A surface crowded with carboxylates poses a chemical problem: its charged groups are well solvated, and a partner must compensate for the water it displaces in reaching the nonpolar side chains among them. The site considered here, on the tRNA threonylcarbamoyladenosine biosynthesis protein TsaE from Bacteroidota, was a largely helical surface of this kind. All structures and binding effects described were predicted by computation, and none was measured.

Target sequence: MNVIFSLDQLEEVAKQIIASNPKKVILFHGEMGVGKTTLIKQLCKTLGVTGATSSPTFSLVNEYEADDNQLVYHFDFYRLNDEVEALDMGVDDYLYSGNWCFIEWAEKIPNLIPETHSVITISLLPDGKRSLTLS

Starting minibinder, 66 residues: QRSRRRRRRILRRLPVLLPIVERMSRRNGVSPEEILEALIERYERRGPESRRIVEVLRIALAIYRQ

Co-folded model of the target and the binder:
Amino acid sequence: MNVIFSLDQLEEVAKQIIASNPKKVILFHGEMGVGKTTLIKQLCKTLGVTGATSSPTFSLVNEYEADDNQLVYHFDFYRLNDEVEALDMGVDDYLYSGNWCFIEWAEKIPNLIPETHSVITISLLPDGKRSLTLS
Amino acid sequence: QRSRRRRRRILRRLPVLLPIVERMSRRNGVSPEEILEALIERYERRGPESRRIVEVLRIALAIYRQ
Repeated sequence: MNVIFSLDQLEEVAKQIIASNPKKVILFHGEMGVGKTTLIKQLCKTLGVTGATSSPTFSLVNEYEADDNQLVYHFDFYRLNDEVEALDMGVDDYLYSGNWCFIEWAEKIPNLIPETHSVITISLLPDGKRSLTLS
Repeated sequence: QRSRRRRRRILRRLPVLLPIVERMSRRNGVSPEEILEALIERYERRGPESRRIVEVLRIALAIYRQ
């Protein structure tokens, strides 16, 4: 899946992503401010999460209830010191749970990412639009 | 069963822990055994909330000492 879009179209992009039936473990790549967290919010909304969602600031994971008895785990490993810390918090229990896992800064845990996953990359284009790939 | 769940957790974590320790060993210029000894000391100080990772670290250390 390849899409060029403006941030005001992010809700429609999130719907297209879910409709493509991606792997539930999704890695989010892109520079700060490109729209990763906003896309994750729209993905949560598309999955039926109600209420406010945000990147984890002091914890490494936030958990949300979605439609159809699904859960969404939103990880942000920006502040992670090492991969043993992630194991200590039980990250593998989440990643192998069969629930949605939206992962920011997954390059901090290269040895812990399941072989089966999807990757979303968002890039900022010179004209201010974004380019998104899903693989 | 409690002991069956514990064994499954160990078996899942041990294979991923070894490459993590190897990477830390290369990055820090010390042996994997030295990395594991330091990690065990660090996580034991955190108390019972970290006992599960300490258990796996000690198993990994035993592998390197053979």

At the start, the binder's first helix set Arg12 and Arg13 against target Asp92 and Asp93, Val16 against Leu112, and Ile20 against Glu83 and Asn111. Its second helix, the following loop and its third helix covered the target from Asp82 to Asp88. Each candidate was made from the best design so far and compared with it, and every mutation was in the binder.

The first candidate carried isoleucine in place of Val16 and phenylalanine in place of Tyr64, and its predicted affinity was higher. Valine had touched only target Leu112, whereas isoleucine also reached Leu87 and Asn111, suggesting a fuller nonpolar fit. Position 64, in the third helix, made no lasting contact in either form. Binder Tyr43 gained a hydrogen bond to target Glu85, and binder Arg46 a salt bridge to it. Both mutations were kept.

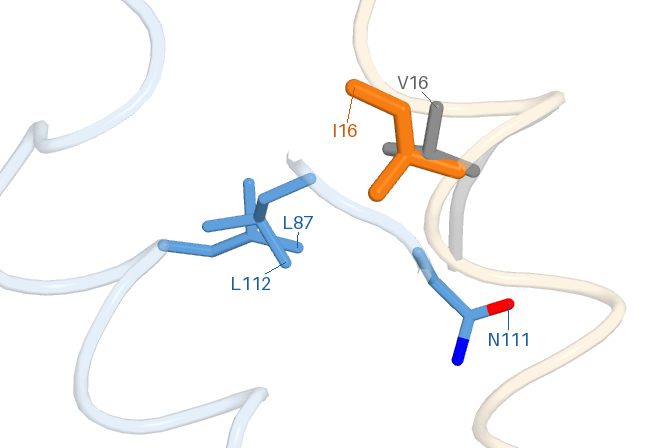
Isoleucine in place of Val16, with the old side chain gray, the new one orange, and target Leu87, Asn111 and Leu112 blue. In every panel, a dashed line is a polar contact in that particular model; the discussion ignores those that don't recur across predictions.

Histidine in place of both Ile20 and Arg46 gave a candidate far inferior by the score, and it was discarded. Ile20 had rested against target Glu83 and Asn111, while Arg46, in the second helix, had paired with target Glu85 and Asp88. No reliable bound arrangement emerged, so a cost from lost packing or charge could only be inferred.

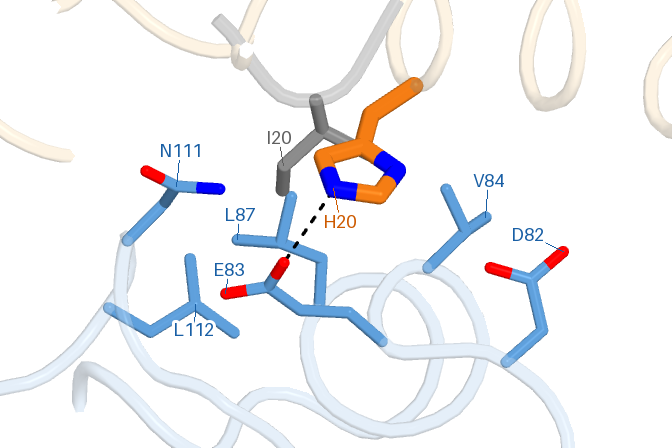
Histidine in place of Ile20, with target Glu83, Val84, Leu87, Asn111 and Leu112.

With serine in place of Pro19 and of Arg23, and histidine in place of Ser50, predicted affinity rose. In the loop, His50 preserved the hydrogen bond to target Asp88 and added packing against it. In the first helix, Ser19 sat against target Asn111, which proline had only grazed, while position 23 stayed peripheral. Binder Leu17 now met target Leu87, although Arg13 lost its hydrogen bond to that residue's backbone and Arg46 its salt bridge to target Asp88. The gain could not be assigned to one mutation, and all three were carried forward.

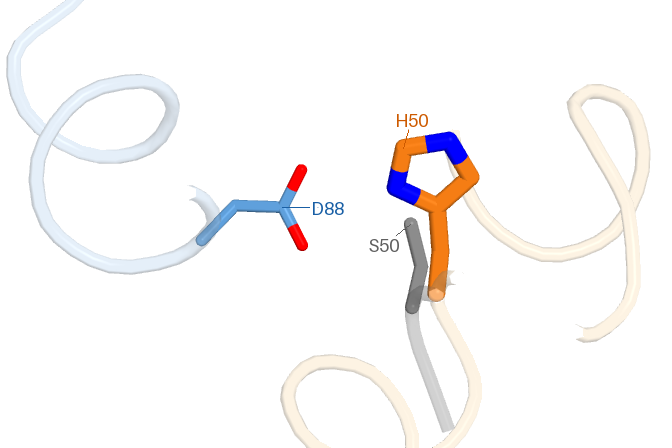
Histidine in place of Ser50, beside target Asp88.

Methionine in place of Gln1, alanine in place of Arg45 and glutamate in place of Arg52 left predicted affinity essentially unchanged. These positions, at the amino terminus and in the second and third helices, had no persistent target contact before or after, which probably explained the result. A salt bridge from binder Arg9 to target Asp93 disappeared without evident net cost. The mutations were not adopted.

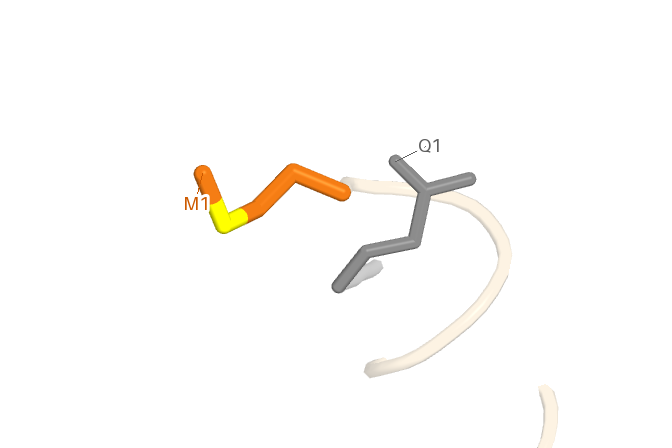
Methionine in place of Gln1, with no target residue near enough to be drawn.

A candidate with glutamate in place of Arg9 and asparagine in place of Leu17 was greatly inferior by the score and was dropped. These first-helix residues had supplied the salt bridge to target Asp93 and packing against target Leu87, respectively. The new complex could not be modelled with confidence, but an acid facing an acid and an amide facing a leucine were both plausible liabilities.

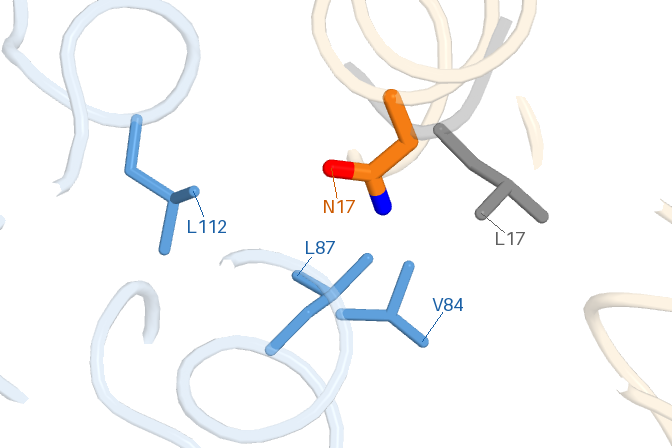
Asparagine in place of Leu17, superimposed on the earlier design's pose, with target Val84, Leu87 and Leu112.

Proline in place of Ser19, leucine in place of Ile53 and methionine in place of Leu57 lowered predicted affinity. Pro19 still lay against target Asn111. In the third helix, Leu53 met target Leu87 and Asp88 as isoleucine had, and Met57 newly brushed target Val84. The contacts did not explain the decline, and the best design so far stood.

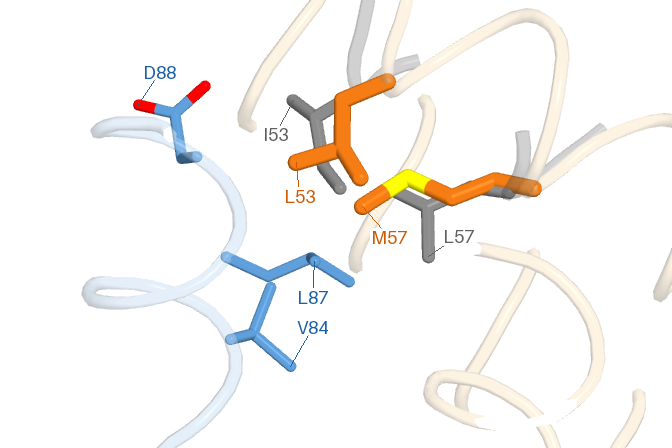
Leucine in place of Ile53 and methionine in place of Leu57, with target Val84, Leu87 and Asp88.

Histidine in place of Arg13, lysine in place of Arg46 and leucine in place of Ile53 made the next candidate far inferior by the score. His13 still touched target Leu87, but offered a hydrogen bond to Asp92 where arginine had formed salt bridges to Asp92 and Asp93. Being shorter and mostly neutral, histidine probably suited these acids poorly. Binder Arg12 also lost its packing against target Asp92 and Tyr96. Leu53 exchanged target Leu87 for Val84, and Lys46 only skimmed target Asn81. Nothing was retained.

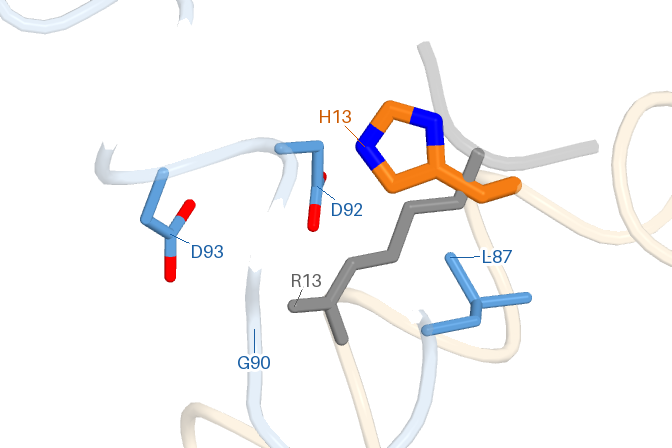
Histidine in place of Arg13, with target Leu87, Gly90, Asp92 and Asp93.

For methionine in place of Ile16, glutamate in place of Leu39 and phenylalanine in place of His50, predicted affinity was much lower. Met16 kept target Leu112 but left Leu87 and Asn111 for Asp92 and Tyr96. In the second helix, where leucine had lightly touched target Val84, Glu39 brought a negative charge close to target Asp82. Phe50 lay against target Asp88 but could not hydrogen bond to it. Any of these changes may have contributed, and the candidate was set aside.

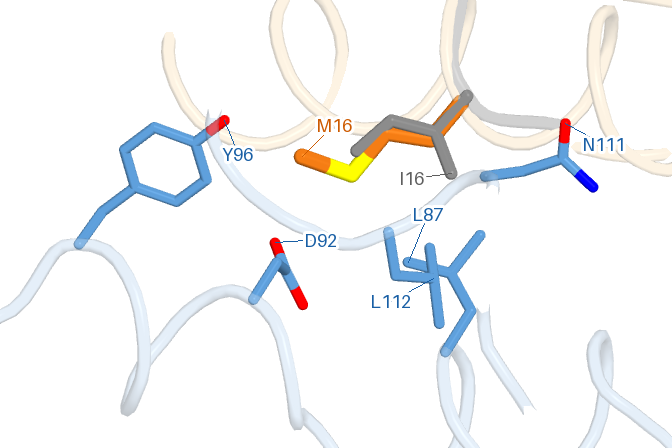
Methionine in place of Ile16, with target Leu87, Asp92, Tyr96, Asn111 and Leu112.

The candidate bearing lysine in place of Arg42 and alanine in place of both Arg51 and Leu57 was superior by the score. From the second helix, arginine had paired with target Asp82 alone, whereas lysine bridged Asp82 and Glu85, a plausible but unisolated source of the gain. Neither third-helix position engaged the target steadily before or after. Binder Leu39 settled against target Val84, and binder Ile16 lost contact with target Asn111. This became the best design so far.

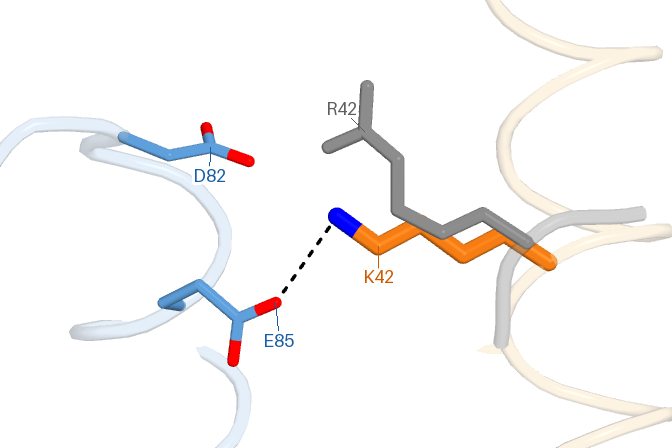
Lysine in place of Arg42, with target Asp82 and Glu85.

Methionine in place of Arg12, asparagine in place of Ser23 and phenylalanine in place of Tyr43 lowered predicted affinity sharply. Met12 still touched target Tyr96 but gave up the salt bridges to Asp92 and Asp93. Phe43, in the second helix, preserved the ring's packing against target Val84, Glu85 and Asp88 but lost the hydrogen bond to Glu85. A new hydrogen bond from Asn23 to target Asn111 apparently could not offset these polar losses, and the mutations were rejected.

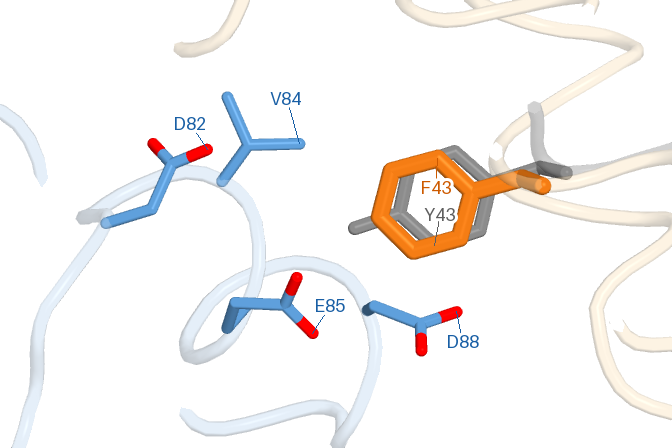
Phenylalanine in place of Tyr43, with target Asp82, Val84, Glu85 and Asp88.

Tyrosine in place of Arg13, lysine in place of Arg46 and asparagine in place of Ile53 proved far inferior by the score and were not kept. The binder's placement was too uncertain for new contacts to be read. Possible costs included removing the charge that faced target Asp92 and Asp93, and making polar a side chain that had covered target Val84, Leu87 and Asp88. Lys46 conserved the charge that had paired with target Glu85.

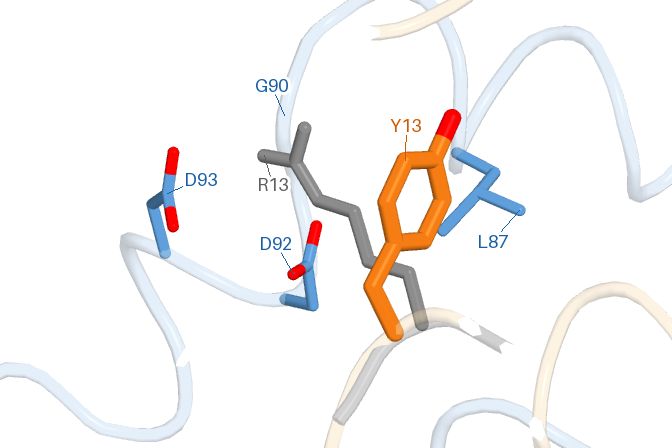
Tyrosine in place of Arg13, with target Leu87, Gly90, Asp92 and Asp93.

With lysine in place of Arg12, tryptophan in place of Leu17 and histidine in place of Lys42, predicted affinity was again much lower. Despite its charge, Lys12 held none of arginine's contacts with target Asp92, Asp93 and Tyr96, and His42 lost the salt bridges to target Asp82 and Glu85. Trp17 reached target Val84 as well as Leu87, but binder Arg9, Ile16 and Ser19 each lost contacts, perhaps because the bulky ring displaced the first helix. The candidate went no further.

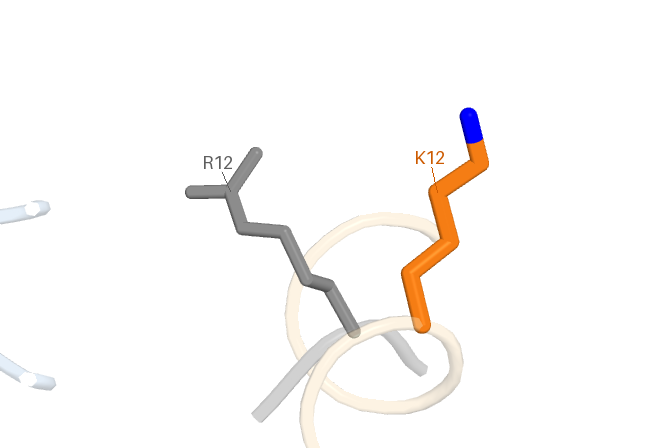
Lysine in place of Arg12, with the old binder superimposed on the new pose and no target residue near enough to be drawn.

Tryptophan in place of Arg12, arginine in place of Ile20 and valine in place of Met24 yielded a candidate greatly inferior by the score, which was discarded. No dependable model of the complex resulted. Met24 had scarcely reached target Val84, so the likelier causes were losing the charge opposite target Asp92 and Asp93 and the compact side chain against target Glu83 and Asn111.

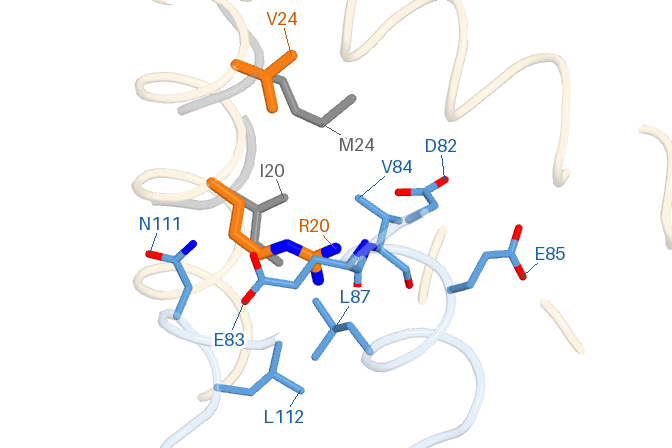
Arginine in place of Ile20 and valine in place of Met24, superimposed on the earlier design's pose, with target Glu83, Val84, Leu87 and Asn111.

Histidine in place of Arg13, valine in place of Leu17 and arginine in place of Glu41 brought a large fall in predicted affinity. His13 again traded salt bridges for a hydrogen bond to target Asp92, and binder Arg12 again lost its packing, suggesting that Arg13 helped position its neighbor. The smaller Val17 only grazed target Leu87. Position 41 stayed off the interface, although the adjacent Lys42 lost its pairing with target Glu85. The best design so far was unchanged.

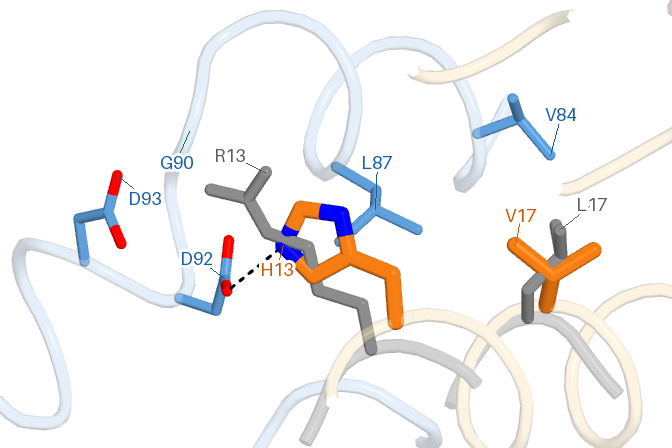
Histidine in place of Arg13 and valine in place of Leu17, with target Val84, Leu87, Asp92 and Asp93.

A candidate combining lysine in place of Arg13, valine in place of Ser19 and glutamine in place of Lys42 was far inferior by the score and was not adopted. Lys13 reproduced arginine's packing and salt bridges, and Val19 still met target Asn111. Neutral Gln42, however, no longer engaged target Asp82 or Glu85. Binder Tyr43 also parted from target Glu85, and binder Arg9 from target Asp93. The contacts pointed toward position 42, without excluding a cost from the other mutations.

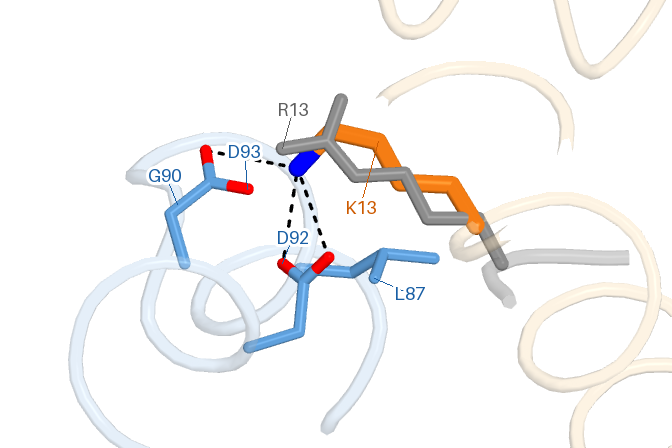
Lysine in place of Arg13, with target Leu87, Gly90, Asp92 and Asp93.

Asparagine in place of Arg12, lysine in place of Tyr43 and glutamate in place of Arg52 gave lower predicted affinity. Asn12 lost hold of target Asp92, Asp93 and Tyr96, and Glu52 lacked arginine's faint contact with target Asp93. Lys43 gave up packing against target Val84 and Glu85 but formed salt bridges to Glu85 and Asp88, which may have softened the decline. Binder Arg9 and Lys42 lost their pairings with target Asp93 and Asp82, respectively. The mutations were not kept.

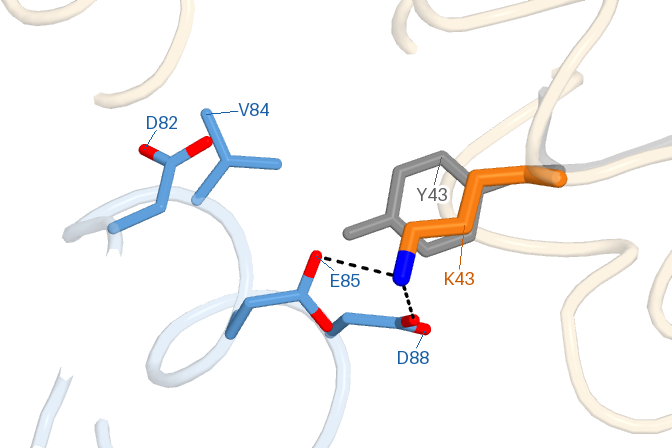
Lysine in place of Tyr43, with target Asp82, Val84, Glu85 and Asp88.

The best design overall was the ninth candidate, which had accumulated Ile16, Ser19, Ser23, Lys42, His50, Ala51, Ala57 and Phe64. It was far superior to the start by the score, and its interface was predicted with confidence.

Final sequence: QRSRRRRRRILRRLPILLSIVESMSRRNGVSPEEILEALIEKYERRGPEHARIVEVARIALAIFRQ

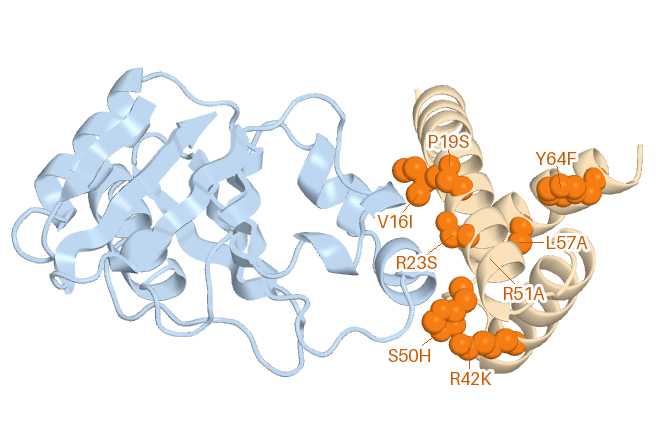
The whole final complex, with the target pale blue, the binder pale orange and side chains that differ from the start as orange spheres.

Because mutations were always tested in groups, the preferences of single positions remained inferences. The predictions favored a binder with positive charge on both sides of an aliphatic center. On one side, arginines at 12 and 13 engaged target Asp92 and Asp93, supported by Arg9. On the other, lysine at 42 bridged target Asp82 and Glu85, supported by Arg46. Between them, binder Ile16, Leu17, Leu39 and Ile53 covered target Val84, Leu87 and Leu112, while binder Ile20 lay against target Glu83 and Asn111. Side chains able both to pack and to hydrogen bond, tyrosine at 43 and histidine at 50, suited target Glu85 and Asp88. The predictions disfavored neutral residues at 12, 13 or 42, acids at 9 or 39, polar residues at 17, 20 or 53, and a larger or smaller side chain at 17. Even conservative exchanges, lysine at 12 or 13 and leucine at 53, appeared only in candidates of lower predicted affinity.